Designing a minibinder against a DUF3016 protein

The target is a DUF3016 domain-containing protein from Myxococcia, possibly just one domain of it: MAMRIGSGLGTTLALALLGCGPGGVEHDIEERPLDQAVALDTVVQALAAKSVETATFVTVLLPDRTEWTVDVVGTNLPVAVEFLTAQDRERIGDRVPIQAAPDEMPRVVMVERKDTQQSLMLRVFTDQHFRFQPNPPPDMPEAPYTIREVQARLRRDVSDFIAWYRANNAPPAP

The starting design is a 69-residue minibinder: MTFFIAGFDFSLKSPDQRIISIMFGKDYIEITVADKDDNVTIYYYTWDGKDWDEEVEEMTLEEYLEKYR

Structure prediction before any mutation:
Amino acid sequence: MAMRIGSGLGTTLALALLGCGPGGVEHDIEERPLDQAVALDTVVQALAAKSVETATFVTVLLPDRTEWTVDVVGTNLPVAVEFLTAQDRERIGDRVPIQAAPDEMPRVVMVERKDTQQSLMLRVFTDQHFRFQPNPPPDMPEAPYTIREVQARLRRDVSDFIAWYRANNAPPAP
Amino acid sequence: MTFFIAGFDFSLKSPDQRIISIMFGKDYIEITVADKDDNVTIYYYTWDGKDWDEEVEEMTLEEYLEKYR
Repeated sequence: MAMRIGSGLGTTLALALLGCGPGGVEHDIEERPLDQAVALDTVVQALAAKSVETATFVTVLLPDRTEWTVDVVGTNLPVAVEFLTAQDRERIGDRVPIQAAPDEMPRVVMVERKDTQQSLMLRVFTDQHFRFQPNPPPDMPEAPYTIREVQARLRRDVSDFIAWYRANNAPPAP
Repeated sequence: MTFFIAGFDFSLKSPDQRIISIMFGKDYIEITVADKDDNVTIYYYTWDGKDWDEEVEEMTLEEYLEKYR
């Protein structure tokens, strides 16, 4: 059984088909990331809708064992969610791997609560992937970048994380 | 210690090891493990239709974090 690493032939063909098509977008309208407060509220509500009770701003140890204060932690499920702003990215540096593009496969990071030593699965979001148009052009009423659509996508991604966690980390049957 | 991930059992080889990251997709799992000396092992699993194929890569934690900035 020969292992052939790095061939990736199918992926290469798909990328070749993506090409630079006609971009059509003439609007250089300002895009803005979700404010952290809006994002945190969206995350907490999405977790609550999945029956996850939460605490905010909990100190954890990152993979390099340095401290970070995480935005949201589940209190009845060992999960956590971080929504990184530009300032957060500068401060955290390379201490966690970050999803480079919004359509990459999800990654969770294992962290440890400082106070209890409880291990948590941390899902890291970056505000670079949750941008909206605050002043959409009046002749394009169906712009895909409304704040409601961006919030809905964040809510969906949080819900998907919880569903994945439960499907793959359920306690053994009694 | 054994972890159940996507219908797939993964066991740490010693109590000195910890899982530090997991990346997952439909037919792909990547598990990153560090030991107490910050030696990192990345386990790459790909489903080929009947079995999970394993690839392994080793580096330091510093090298791992630089790689995945």

The site centers on the target's strand from Arg107 to Met110, which the binder's third strand joins through backbone hydrogen bonds. Around it, the target offers Met105 and Pro106, a stretch from Pro63 to Arg65, a loop carrying Asp94, Arg95 and Pro97, and a helix bearing Trp164 and Asn168. All structures and binding changes here come from computation, and none has been measured. Each variant mutates the current lead, initially the starting design, and is compared with it.

1. The first mutation, p.Glu66Lys, changes a helix residue that only grazes target Asp94. Computed binding goes up, making this the current lead. The lysine also just brushes Asp94, but replacing a negative charge near an aspartate plausibly helps. Elsewhere, binder Phe24 gains packing against target Val108, and binder Tyr68 forms a backbone hydrogen bond with target Ile98.

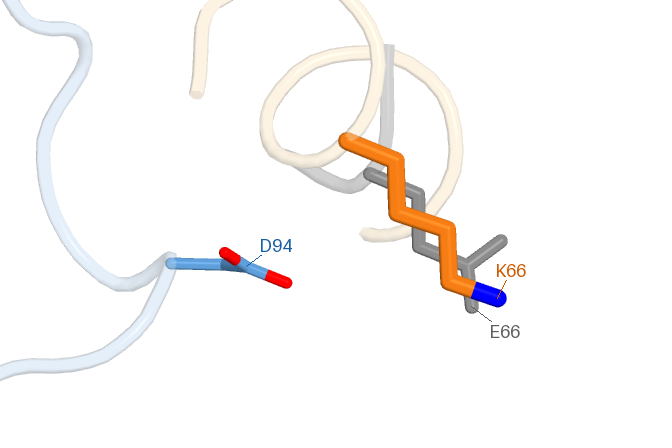
Close-up of p.Glu66Lys near Asp94, with the old side chain gray, the new one orange and target residues blue. These views use one predicted model apiece and draw its polar contacts as dashes; the text goes by what most predictions agree on, which may be fewer bonds.

2. Next come p.Ile5Lys, p.Phe24Gln and p.Asp38Tyr. Ile5 skims target Asn168, Phe24 rests against target Pro106, Val108 and Trp164, and Asp38 forms a salt bridge with target Arg65. The variant scores far below the current lead and is dropped. No reliable bound arrangement emerges. Losing the aromatic ring or the charge pair could be responsible, but the effects cannot be separated.

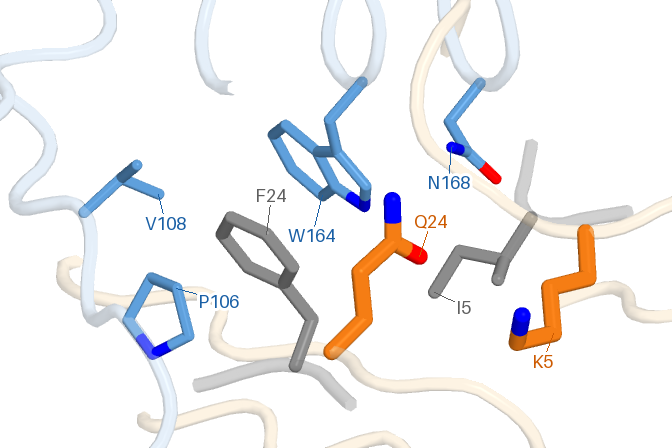
p.Phe24Gln and p.Ile5Lys overlaid on the earlier pose, with target Pro106, Val108, Trp164 and Asn168.

3. With p.Ala6Asn and p.Phe24Trp, the mutations fall on a loop alanine that scarcely reaches target Asn168 and the ring lying on target Pro106, Val108 and Trp164. Computed binding goes up sharply, and both are kept. The binder shifts, Asn6 hydrogen-bonds to target Trp164 and Asn168, and Trp24 adds packing against target Arg107. A polar anchor and a broader ring may each contribute.

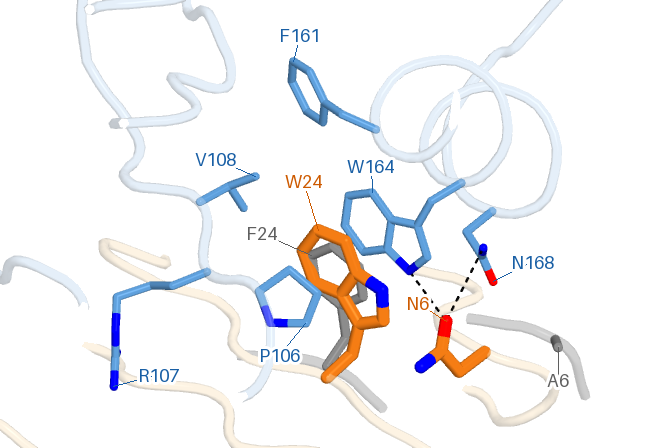
p.Phe24Trp and p.Ala6Asn among target Pro106, Arg107, Val108, Trp164 and Asn168.

4. This variant combines p.Ile22Leu, p.Met23Trp and p.Leu61His. Ile22 pairs with target Val108 and packs against it and Trp164, Met23 lies on target Met105 and Arg107, and Leu61 meets target Pro63 and Asp64. The set is predicted to destabilize the complex severely and is discarded. Its placement is uncertain, perhaps because reshaping neighboring side chains disturbs the strand pairing, though the histidine may matter too.

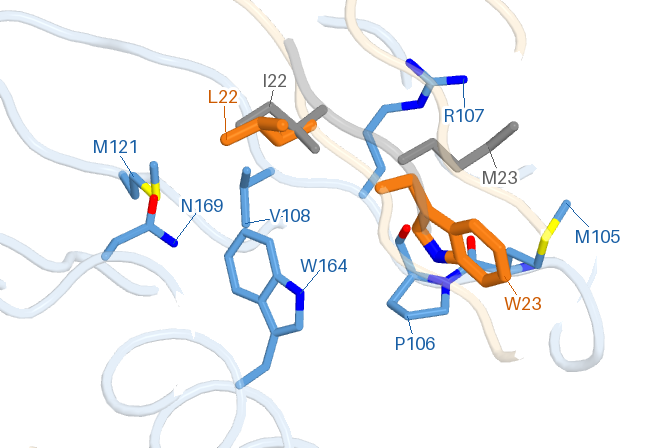
p.Ile22Leu and p.Met23Trp overlaid on the earlier pose, beside target Met105, Arg107, Val108 and Trp164.

5. The pair p.Gly25Ala and p.Glu30Arg replaces a glycine at the edge of target Met105 and a glutamate salt-bridged to target Arg107. Computed binding goes down steeply, so the current lead stands. The model finds no convincing complex. Arginine facing arginine could turn attraction into repulsion, and the added methyl at position 25 may also be unwelcome.

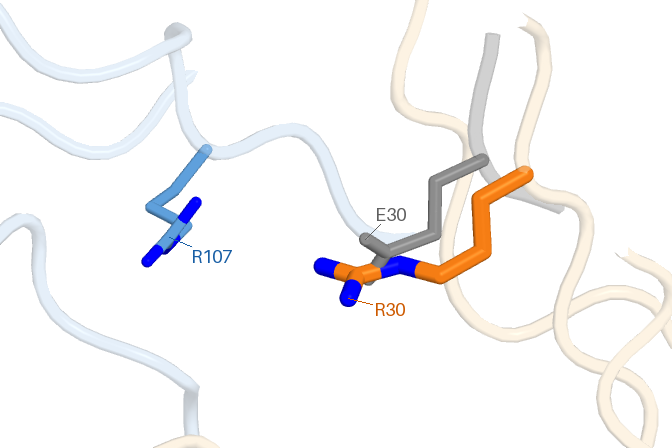
p.Glu30Arg next to target Arg107.

6. On its own, p.Met23Lys swaps out the methionine lying across target Met105 and Arg107. It is expected to reduce affinity and is not adopted. Lysine preserves that packing but brings a positive charge close to Arg107, the likely cost.

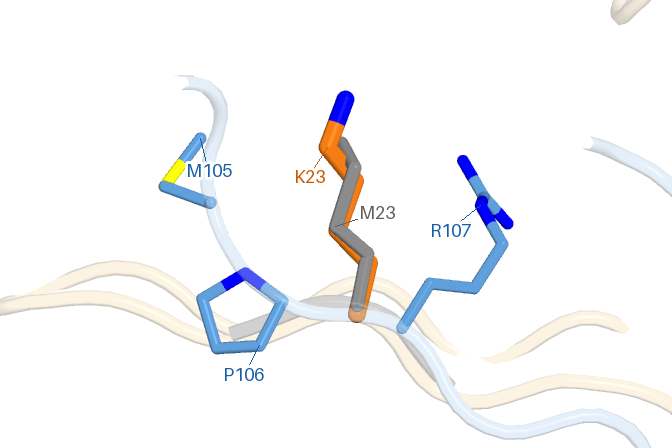
p.Met23Lys with target Met105, Pro106 and Arg107.

7. Here p.Asn6Tyr, p.Glu30Gly and p.Asp38Glu alter the hydrogen-bonding partner of target Trp164 and Asn168, along with the acids paired with target Arg107 and Arg65, respectively. The variant scores far below the current lead and is set aside. With no trustworthy structure to inspect, disruption of several polar contacts at once is only a reasonable guess.

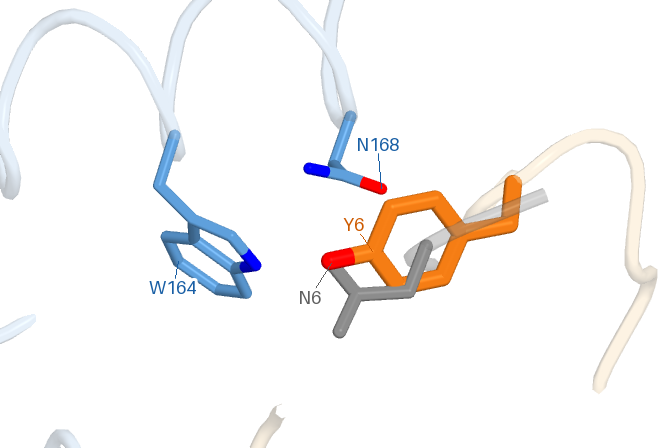
p.Asn6Tyr beside target Trp164 and Asn168.

8. The mutations are p.Phe4Thr, p.Ser21Phe and p.Tyr68Gln. Phe4 grazes the target around Asn168, and Ser21 hydrogen-bonds to target Arg107 and the Val108 backbone. Tyr68 packs against target Pro97 and Arg107 and makes a backbone bond to Ile98. Together they are expected to enhance affinity, and all are carried forward. Phe21 now covers Pro97 and Arg107, Gln68 still meets Pro97, and Thr4 stays peripheral. The new ring may make up for the lost hydrogen bonds, and for binder Glu30 losing its salt bridge to Arg107.

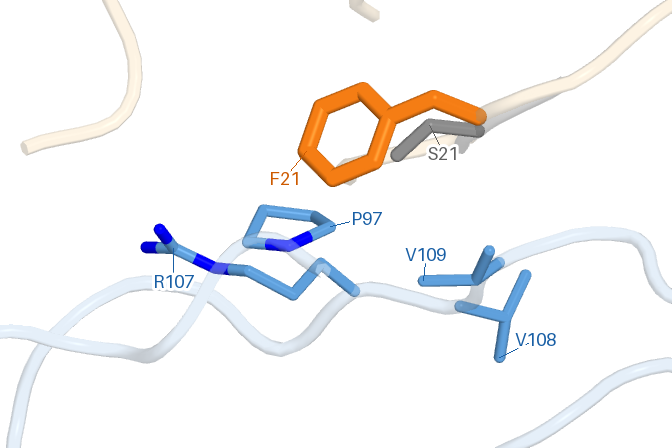
p.Ser21Phe with target Pro97, Arg107, Val108 and Val109.

9. Now p.Met23Lys returns with p.Asp48Asn. Met23 still lies on target Met105 and Arg107, while loop residue Asp48 has no lasting target contact. Computed binding is essentially unchanged, and neither is kept. Lys23 again packs with its charge near Arg107, and Asn48 stays clear. The altered surroundings or the second mutation may offset the earlier penalty.

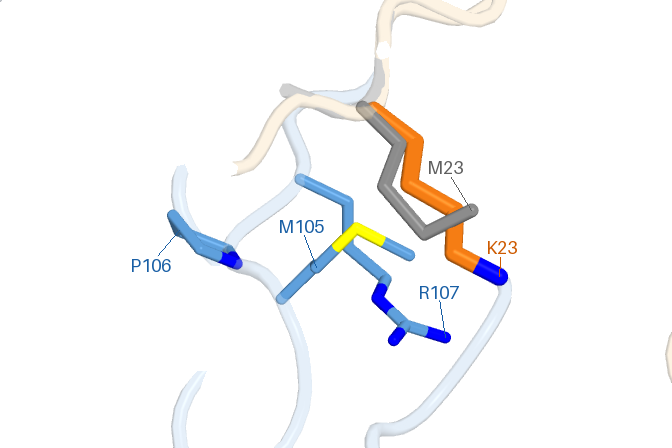
p.Met23Lys against target Met105, Pro106 and Arg107.

10. Another combination puts p.Met23Lys with p.Phe3Val and p.Tyr64Trp. Met23 has the same partners, and neither Phe3 nor Tyr64 touches the target consistently. This is predicted to stabilize the complex and becomes the current lead. Trp64 reaches target Pro97, Val3 makes no regular contact, and Lys23 sits as before. Since lysine brought no gain in its other variants, tryptophan on proline is the most plausible benefit, although it is not tested alone.

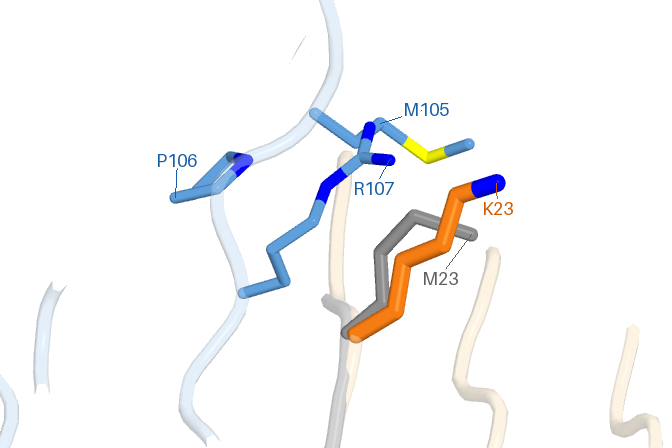
p.Met23Lys alongside target Met105, Pro106 and Arg107.

11. In p.Gly25Ser and p.Leu61Tyr, the old residues are the glycine skimming target Met105 and the helix leucine resting on target Asp64. Computed binding goes down, leaving the current lead in place. Ser25 packs against Met105, while Tyr61 covers target Pro63 and Asp64 and hydrogen-bonds to the Asp64 backbone. These added contacts do not explain the decline; glycine may allow a backbone shape that serine strains.

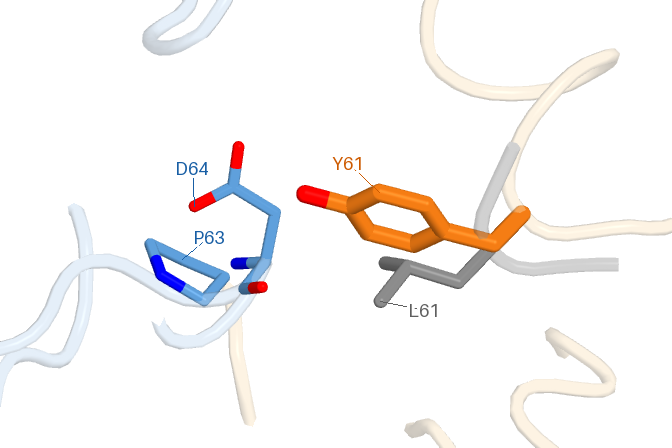
p.Leu61Tyr with target Pro63 and Asp64.

12. This time p.Leu61Tyr accompanies p.Met1Gln, changing the leucine on target Asp64 and a terminal residue with no stable target contact. The variant scores level with the current lead and is not retained. Tyr61 repeats its new contacts, and Gln1 makes none that persist. Tyrosine therefore looks roughly neutral, which points to Ser25 as the previous variant's liability.

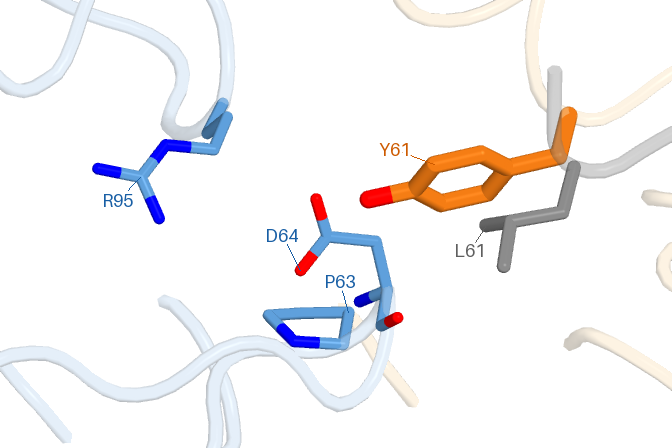
p.Leu61Tyr near target Pro63, Asp64 and Arg95.

13. The next set is p.Thr2Glu, p.Phe8Leu and p.Trp24Phe. Of the old residues, only Trp24 steadily engages the target, at Pro106, Arg107, Val108 and Trp164. The set is expected to reduce affinity and is left behind. Glu2 and Leu8 remain off the interface, and Phe24 keeps every partner except Val108. The smaller ring probably fills this patch less well, though the other mutations could affect the fold.

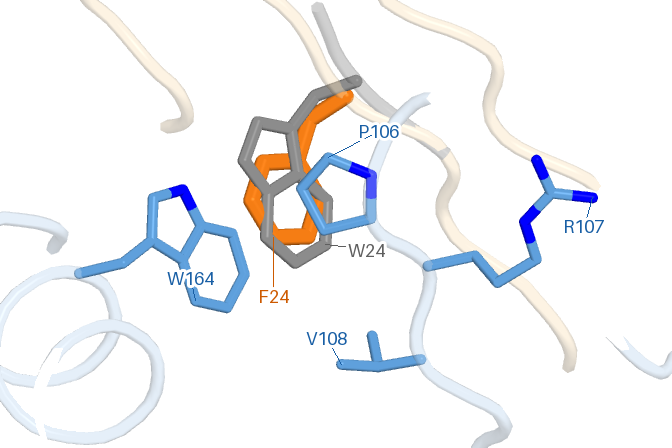
p.Trp24Phe amid target Pro106, Arg107, Val108 and Trp164.

14. The single mutation p.Lys36Asp reverses the charge of a loop residue with no persistent target contact. It is predicted to destabilize the complex greatly and is rejected. No dependable binding mode remains, which the contacts cannot explain. One possibility is that another acid beside binder Asp35, Asp37 and Asp38 upsets the loop.

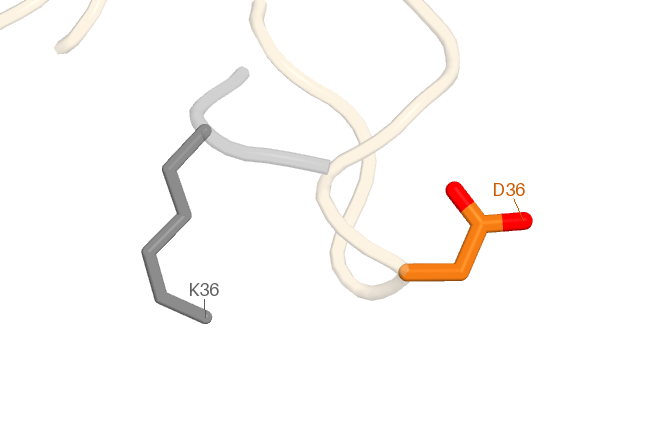
p.Lys36Asp overlaid on the earlier pose, with no target residue near enough to draw.

15. Here p.Lys36Asp is joined by p.Ile5Val. Lys36 lies off the interface, while Ile5 packs against target Trp164. Computed binding goes far down, and the current lead stays. Again the binder cannot be placed with confidence. Because Asp36 alone does this, the variant says little about valine.

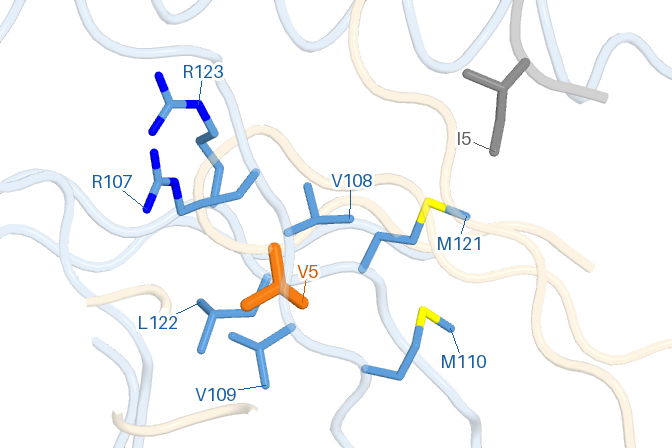
p.Ile5Val overlaid on the earlier pose, with target residues including Val108, Met110 and Met121.

16. The mutations p.Thr4Val, p.Arg18Leu and p.Leu61Ala replace a threonine grazing target Asn168, an arginine hydrogen-bonded to the target's Pro63 backbone, and the leucine on target Asp64. This variant scores far below the current lead and is dropped. Its docking is unresolved. Although Leu18 would remove a like charge near target Arg65, losing the hydrogen bond and shrinking position 61 may loosen this side of the site.

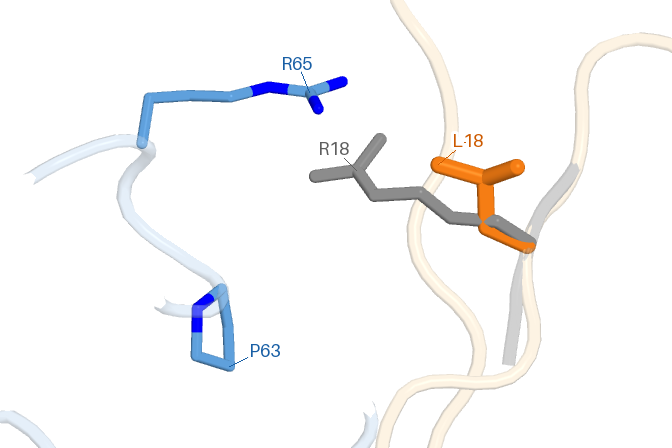
p.Arg18Leu overlaid on the earlier pose, beside target Pro63 and Arg65.

The best design overall is variant 10, which also carries the mutations of variants 1, 3 and 8. It has a confidently modelled interface and scores far above the start in predicted binding: MTVTINGFDFSLKSPDQRIIFIKWGKDYIEITVADKDDNVTIYYYTWDGKDWDEEVEEMTLEEWLKKQR

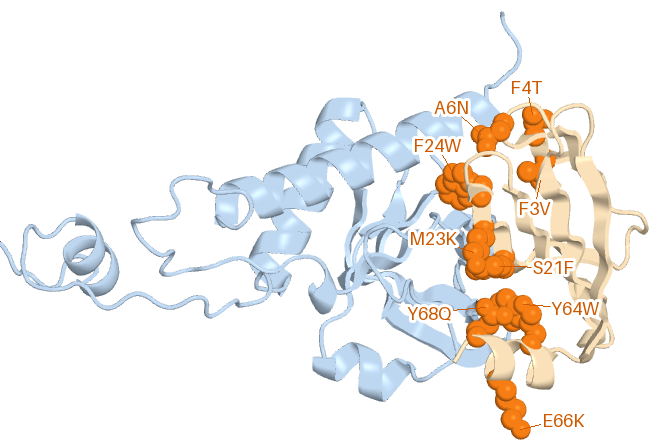
The whole final complex, with the target pale blue, the binder pale orange and side chains that differ from the start as orange spheres.

For this target, the predictions favor a binder strand whose backbone pairs with target Met110, Val108 and Pro106 through positions 20, 22 and 24. Isoleucines at 19, 20 and 22 provide nonpolar packing, and tryptophan at 24 spans the patch from target Pro106 to Trp164. Aromatic rings at 21 and 64 appear to suit target Pro97, though both arrive with other mutations. At the edges, the favored design has Ile5 on target Trp164, Asn6 bonded through the backbone to target Asn168, Arg18 on target Pro63, and leucine at 61, where tyrosine seems tolerated. Its positive Lys66 and Arg69 sit by target Asp94.

The predictions argue most directly against aspartate at binder position 36. More tentatively, they disfavor replacing Gly25, shrinking Trp24, stripping the side-chain contacts at 18 and 61 together, and adding positive charge near target Arg107, where the retained Lys23 seems tolerated at best.